# Designing a minibinder against a ferritin-like protein

The target is a ferritin-like domain-containing protein from Betaproteobacteria.

Target sequence: MASPREHLEDWLRDAYAMERQAETLLHAQLKRIDHYPHLQDRLRLHLDDTLGQQTLVKACLKRLGTAPSALKDAAARIAGYGQVASNMMAVDEVMKGALAGYAFVQVEIAAYTALVAAAQSAGEAEIVACCERLLQQERDMAAWLLRHLPDLTTAFLGRSAADCIDANR

Starting minibinder: SLKERLKGMNPRELVKEWFRILNKAASDDDATASEVISQLELLLEEAEEKFKSADGDDAVILRFLINFSEEGIFMVEQIESQ

Predicted starting complex, target first:
């Protein structure tokens, strides 16, 4: 039977993988988007935050020091993480990318909300503080995206109606 | 050798090989952490080499391979250290 600390570690491993999945989406968006400078600027800032989040979650995992699962389980888990990221890197339309990014950030908000509670239950005050900081970064990104979706939509529709060849970029 | 085969693969073929390595380890009772790490390290090396001159969709795919080969190595290394 898994202990609370083992569940916390397990969920932090999922969150670390989530941050690497986010990086894949952000790199794909930034490589493809050319004509939406406010979105591009915010995505670059979020990529920096995402790289920092990876470092912090990795440090939390190292601090816990729990034994990893069996090789078969680890391999299956890694393959699953990669499958999600592989699907994300196919998104190449600016509006679909913004919606997928918002949805992904909401998953991260839910994950870090659960992790704060799990870390509190496990008595891991430093991990609580870490997860609360990461949660706030994701909340800020979600709020920014939602606030700017109307202007992004209007910009896209205007470029599409003007028959711009690269409206989706 | 695996190293030679990887050099001949394009980025999409490298993704298929990444999945093959992990799916085999997920189902093969004889697979070892050391073997999986060695295979992912070779794939990481090739992805990094190809990334130096990559553009467009190839760069996106190779960044994915770098990221998830590193993730796989990190997770599996802890098993080996036991």
């Amino acid at each position: 039977m898994a202990s609370p600390r083992e569940h916390l570690e397990d969920w932090l491993r999922d969150a670390y993988a989530m941050e690497r999945q986010a990086e894949t989406l952000l790199h794909a968006q930034l490589k493809r988007i050319d004509h939406y400078p406010h979105l591009q600027d915010r995505l670059r800032l979020h990529l920096d935050d995402t790289l920092g989040q990876q470092t912090l979650v990795k440090a939390c995992l190292k601090r816990l020091g729990t034994a990893p699962s069996a090789l078969k389980d680890a391999a299956a888990r890694i393959a699953g993480y990669g499958q999600v990221a592989s699907n994300m890197m196919a998104v190449d339309e600016v509006m679909k990318g913004a919606l997928a990014g918002y949805a992904f950030v909401q998953v991260e908000i839910a994950a870090y909300t659960a992790l704060v509670a799990a870390a509190q239950s496990a008595g891991e005050a430093e991990i609580v503080a870490c997860c609360e900081r990461l949660l706030q970064q994701e909340r800020d990104m979600a709020a920014w995206l939602l606030r700017h979706l109307p202007d992004l939509t209007t910009a896209f529709l205007g470029r599409s109606a003007a028959d711009c060849i690269d409206a989706n970029r | 050798s695996l190293k030679e085969r990887l050099k001949g693969m394009n980025p999409r073929e490298l993704v298929k090989e990444w999945f093959r390595i992990l799916n085999k380890a997920a189902s093969d009772d004889d697979a070892t952490a050391s073997e999986v790490i060695s295979q992912l390290e070779l794939l990481l090396e090739e992805a990094e080499e190809k990334f130096k001159s990559a553009d467009g969709d190839d760069a996106v795919i190779l960044r994915f391979l770098i990221n998830f080969s590193e993730e796989g190595i990190f997770m599996v290394e802890q098993i080996e250290s036991q």

Every structure and binding outcome here comes from prediction, and none has been measured.

## Along the binder's fourth helix

The first variant, G56D+F74A, is flagged for a large predicted loss of affinity against its parent, the best design so far, which here is the starting sequence. Binder G56, in a loop, only grazes target K31, whereas F74 on helix 4 rests against target Y16, K58 and L61. Neither replacement keeps a steady contact, and the binder shifts, bringing its D29 near the like-charged target D10 and D14. Removing the ring is a plausible cause, but the two substitutions cannot be separated.

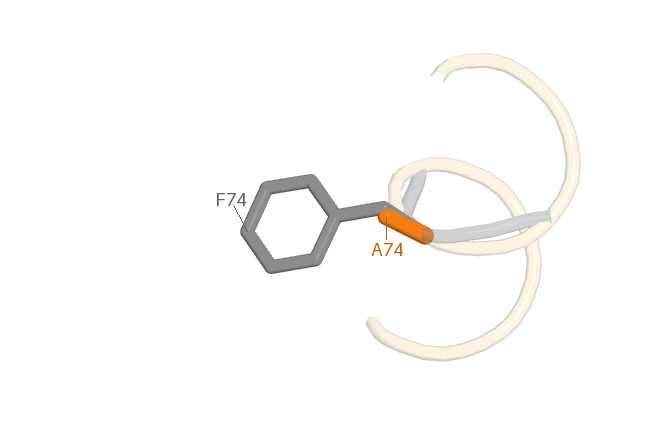
F74A with the old binder laid onto the new pose, the old side chain gray and the new one orange; target residues, blue in these close-ups, are too distant to be drawn. Dashes in these pictures mark polar contacts in a single prediction; the text goes by what most predictions agree on, which may be fewer bonds.

With V60L included, the binder is expected to outbind its parent. The valine on helix 4 touches target A28, K31 and M89; leucine keeps A28 and M89 and exchanges K31 for H27. One carbon longer and still nonpolar, it probably fills this patch better. V60L is carried forward.

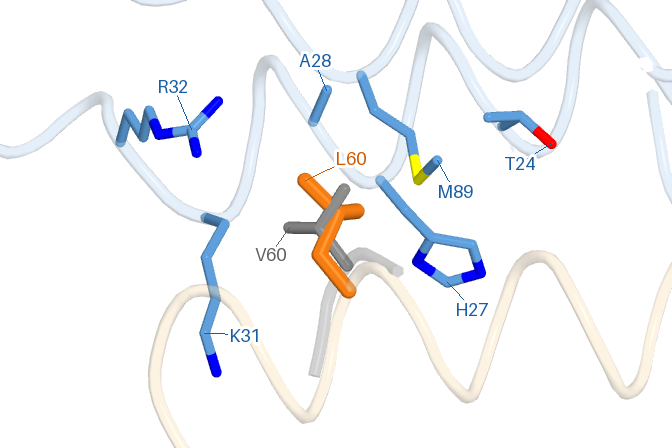
V60L beside target T24, H27, A28, K31, R32 and M89.

F74E leaves the modelled hold on the target much looser. In the parent, the ring lies among target Y16, K58, L61 and K62. Glutamate trades all of this for a salt bridge with K58. Lysines can make a site look ready for an acid, but their long hydrocarbon stems also offer nonpolar surface, and covering that surface seems to matter more here.

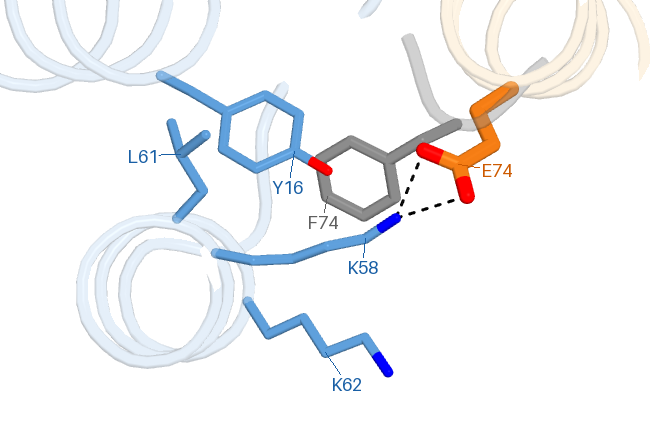
F74E with target Y16, K58, L61 and K62.

Taking the parent as the baseline, M75E+Q78A raises predicted affinity. Binder E75 lies against target R13 and I78, as methionine did, and binder A78 touches target A67, as glutamine did. An acid may suit the neighbourhood of an arginine, and alanine favors a helix, but the unchanged contacts do not explain the gain or assign it to either substitution. Both join V60L in the new parent.

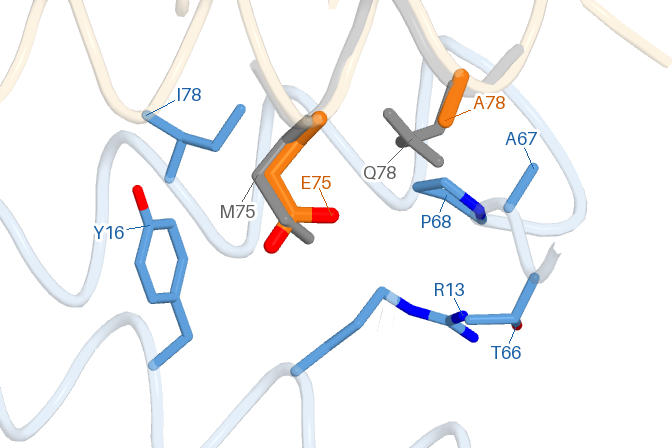
M75E+Q78A near target R13, Y16, T66, A67, P68 and I78.

F68M draws a flag for a predicted drop in affinity. Binder F68, in the middle of helix 4, fits against target R20, Q21, Y81, G82 and A85. Methionine merely brushes R20, T24, I78 and G82. Glycine and alanine leave room on a helix surface, and a broad, rigid ring probably fills that room better than a thin, flexible chain. F68 stays.

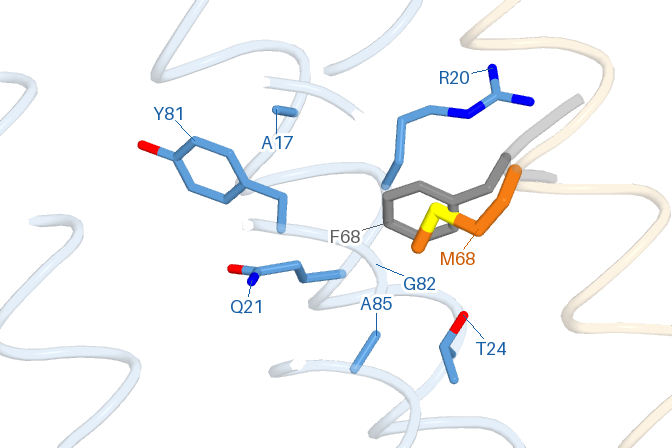
F68M among target A17, R20, Q21, T24, Y81, G82 and A85.

## Helix 2 and the C-terminal tip

A binder carrying L22V should track the parent closely in predicted affinity. On helix 2, leucine touches target A75, I78 and A79, while the shorter valine reaches only I78 and A79. The contact with A75 thus appears dispensable while a nonpolar side chain still covers the rest. With no advantage to the change, L22 is retained.

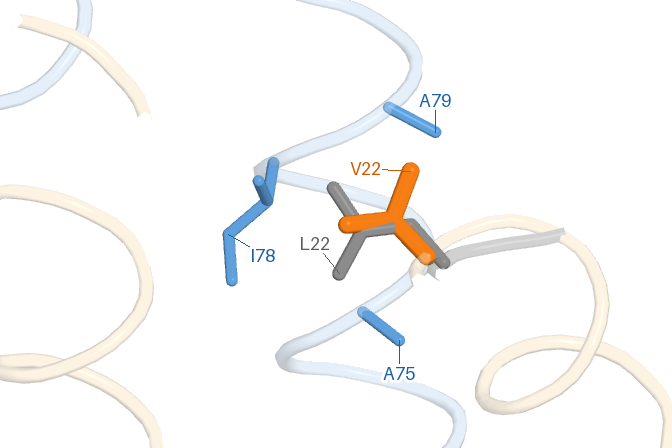
L22V facing target A75, I78 and A79.

A25D+Q82L makes the predicted grip far weaker, and the complex can no longer be modelled with confidence. In the parent, binder A25 on helix 2 skims target K72 and A75, and the terminal Q82 touches target A67 and hydrogen-bonds to the backbone of G65. Leucine cannot make that side-chain bond, and aspartate may be awkward beside a partly nonpolar surface. Without a reliable pose or single substitutions to compare, either could be responsible. Neither is kept.

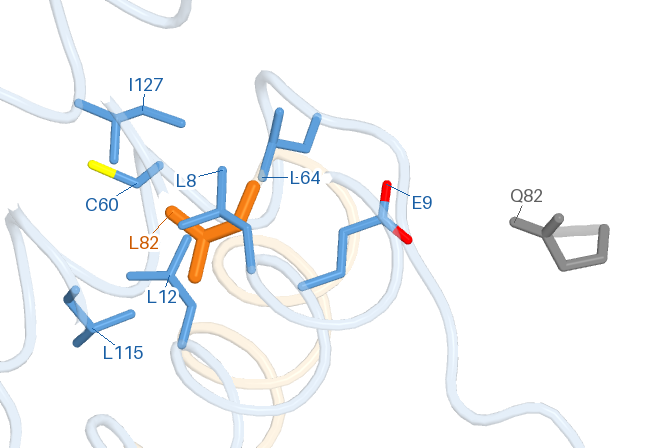
Q82L, with the variant laid onto the earlier design's pose, shown with target L8, E9, L12, C60, L64, L115 and I127.

## The contact face of helix 4

Relative to the parent, L60K sharply lowers computed affinity. Leucine nestles against target H27, A28 and M89, but lysine finds no steady partner. The binder moves, and the salt bridge from its D57 to target R32 is lost. Valine and leucine both sit here, so the likely problem is a positive charge on a nonpolar patch bordered by target K31 and R32.

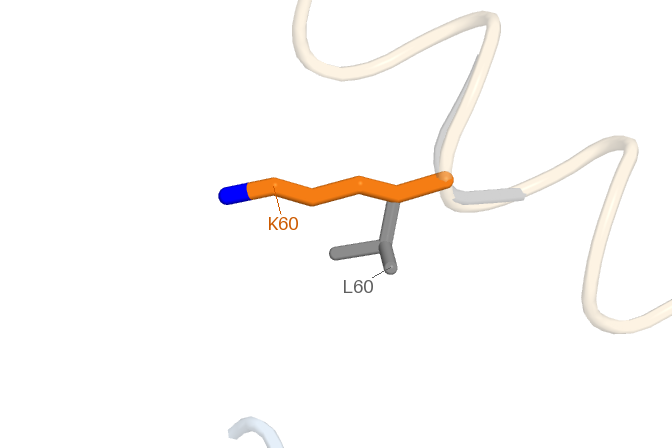
L60K with the old binder laid onto the new pose, where no target residue is near enough to draw.

For F64I, the prediction flags a large affinity loss. Binder F64 spans target G82, A85, S86 and M89, whereas isoleucine keeps only M89 and picks up T24. Binder D57 also switches its salt bridge from target R32 to K31. Both side chains are hydrophobic, so shape is the likelier issue: isoleucine branches close to the backbone and lacks the ring's reach across the small target residues.

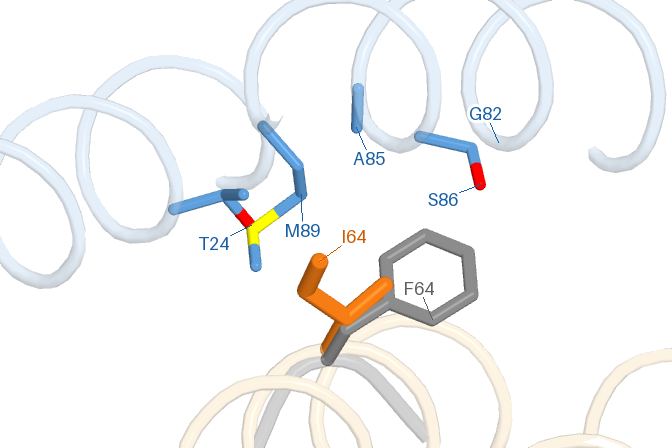
F64I alongside target T24, G82, A85, S86 and M89.

With D57E+F74W in place, the binder is predicted to underperform the parent. Binder E57 preserves the salt bridge with target R32, and W74 still meets target Y16, K58 and L61, though no longer K62. The larger ring may fit less neatly, or the longer acid may pay more to hold still. These similar contacts do not settle which substitution is costly, and both are dropped.

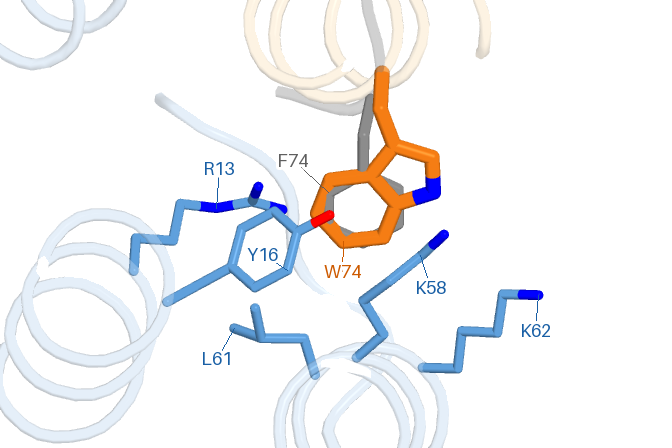
F74W with target R13, Y16, K58, L61 and K62.

F68K loosens the binder's predicted hold. The close fit of phenylalanine against target R20, Q21, Y81, G82 and A85 gives way to glancing contact with I78, Y81 and G82. A positive charge near target R20 may be unwelcome, but neutral methionine also falls short here. The simpler inference from both variants is that the site needs the ring's shape.

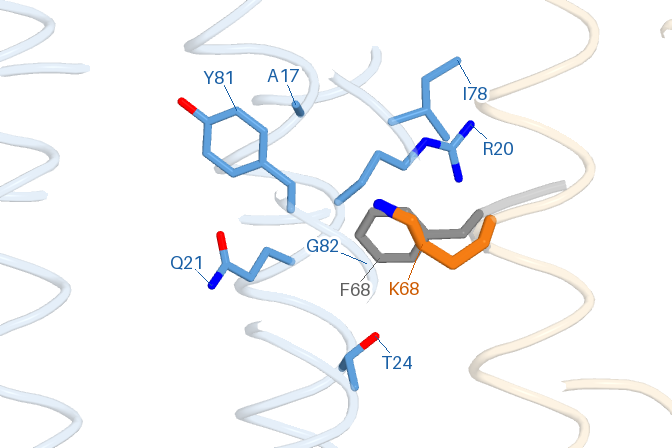
F68K among target A17, R20, Q21, T24, I78, Y81 and G82.

Against the same baseline, F74K+A78E greatly reduces predicted affinity. Binder K74 loses the ring's contacts with target Y16, K58, L61 and K62, and E78 loses alanine's contact with target A67. The pose shifts, pulling binder L60 off target H27 and A28. Lysine could be repelled by the target's own lysines, and this is another variant that loses the ring at 74, but a contribution from A78E cannot be excluded. The parent is unchanged.

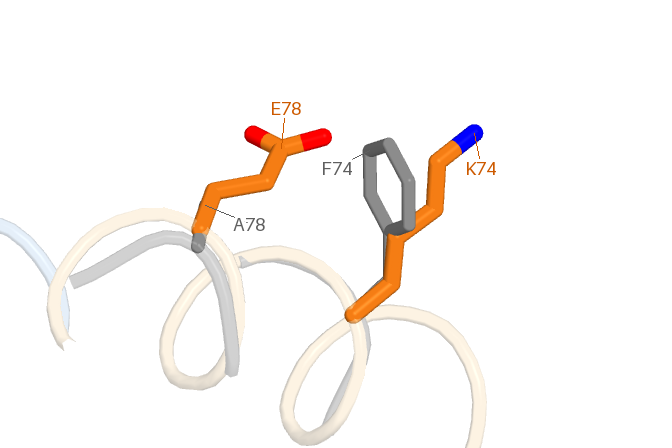
F74K+A78E with the old binder laid onto the new pose and no target residue within drawing range.

## The patch around target Y16 and R20

E71F is flagged for a predicted gain in affinity. Binder E71 lies against target Y16 and R20 without forming a salt bridge to the arginine. Phenylalanine keeps both neighbours and adds target A17 and I78, while binder F19 gains contact with target A79. The glutamate seems to have been serving mainly as packing material, a job that a ring does over a wider area and without burying a charge. E71F becomes part of the parent.

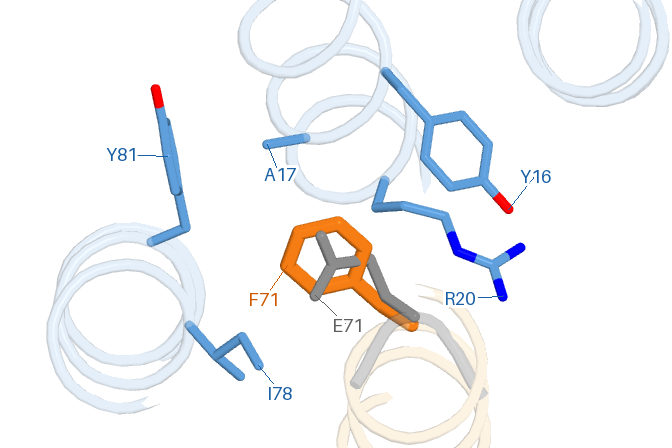
E71F beside target Y16, A17, R20, I78 and Y81.

With F71Y, modelled binding stays about level with the new parent. Tyrosine touches the same target residues, Y16, A17, R20 and I78, although a salt bridge that the parent makes between binder E75 and target R77 disappears. The shared ring appears to do the work, with the hydroxyl tolerated but bringing no clear benefit. F71 is kept.

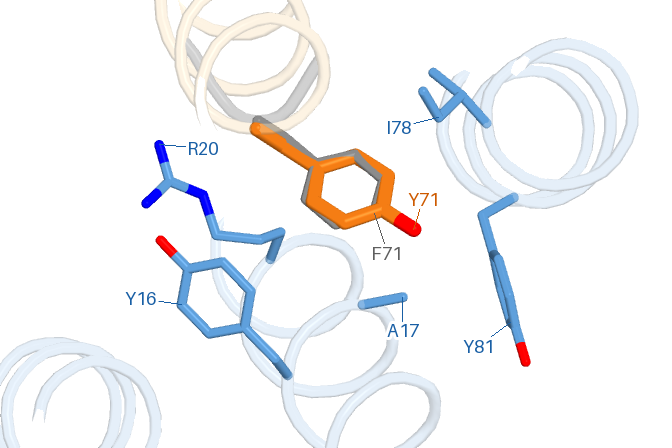
F71Y with target Y16, A17, R20, I78 and Y81.

## Helix 2 and the later turns of helix 4

A26M leaves the predicted hold much as it was. Alanine on helix 2 touches target A75 and A76, and methionine reaches just the same residues. There seems to be room for a longer side chain but little extra surface for it to cover, so the parent keeps A26.

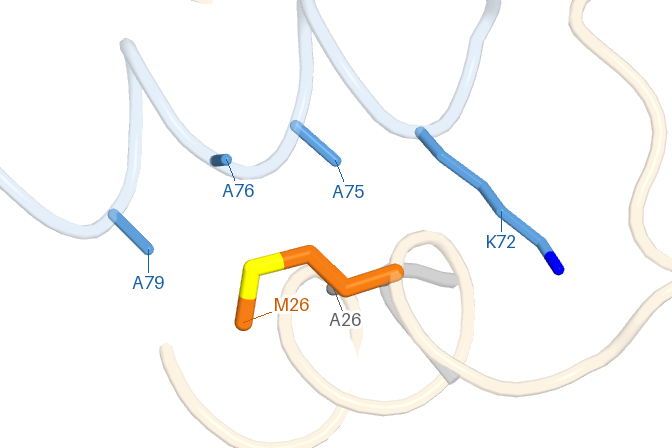
A26M near target K72, A75, A76 and A79.

Compared with the parent, E70K lowers expected affinity by a wide margin. Binder E70 forms a salt bridge with target R20, while lysine makes no lasting contact. The binder shifts, losing even the distant pairing of its D57 with target R32. Reversing the charge probably turns attraction to R20 into repulsion. Unlike its neighbour at 71, this glutamate appears to be useful for its charge, and it stays.

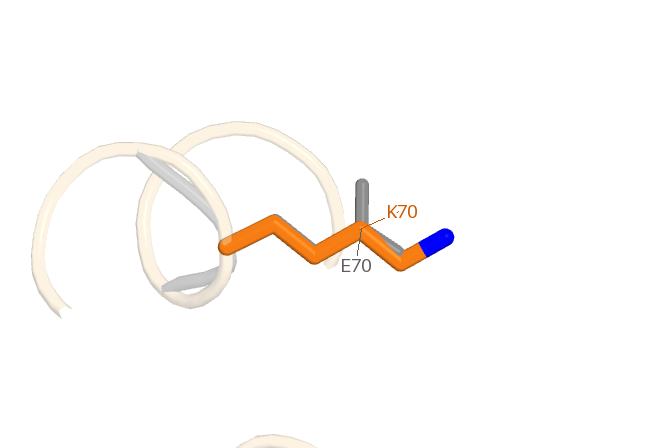
E70K with the old binder laid onto the new pose; no target residue lies close enough to appear.

A25Q registers as roughly neutral for predicted affinity. Where alanine only skims target K72 and A75, glutamine settles against L71 and A75. Meanwhile, binder D29 still touches target K72 but loses its salt bridge with it, so the changes may offset each other. Position 25 can evidently take a larger, neutral polar side chain, but the substitution is not carried forward.

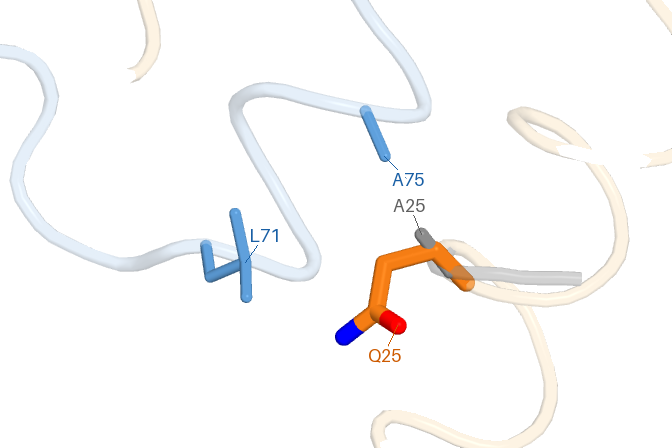
A25Q facing target L71 and A75.

With F74P, the binder is expected to bind less well than the parent. Proline makes no steady contact in place of the ring's fit against target Y16, K58, L61 and K62, and the salt bridge from binder E70 to target R20 is lost too. Proline also lacks the backbone NH that a helix uses for hydrogen bonding, so local distortion may add to the cost of the missing ring. F74 remains.

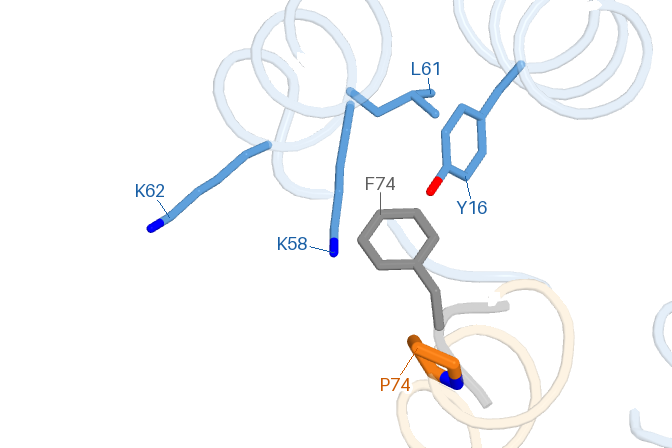
F74P with target Y16, K58, L61 and K62.

## The whole interface

The best design overall carries V60L+E71F+M75E+Q78A, all on helix 4. It is predicted to bind far better than the starting design, and its interface is modelled with confidence.

Final sequence: SLKERLKGMNPRELVKEWFRILNKAASDDDATASEVISQLELLLEEAEEKFKSADGDDALILRFLINFSEFGIFEVEAIESQ

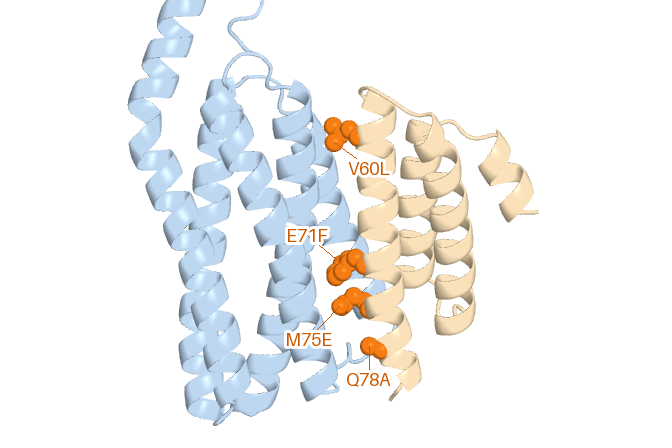
The final complex, with the target pale blue, the binder pale orange and the side chains that differ from the start as orange spheres.

The predictions favor a row of nonpolar side chains along the binder's helix 4. Leucine suits position 60, against target H27, A28 and M89. Phenylalanine is preferred at 64 and 68, over the small target residues G82 and A85, and at 74, among target Y16, L61 and the neighbouring lysines. Position 71 takes phenylalanine or tyrosine against target Y16, A17, R20 and I78.

Around this row, the predictions favor an acid at binder 70 for target R20, and E75 with A78 as a pair. Binder D57 pairs with target K31 and R32, and N67 hydrogen-bonds to target R20 and T24, though neither is tested alone. Helix 2 supplies further nonpolar contact through W18 and F19, both untested, while its positions 22, 25 and 26 accept the single substitutions tried without a predicted gain.

The changes to avoid, by these predictions, are lysine at binder 60, 68 or 70, a flexible or branched chain in place of the rings at 68 and 64 respectively, and the combination A25D+Q82L. Position 74 is best left as phenylalanine, since even a new salt bridge there fails to make up for the lost packing.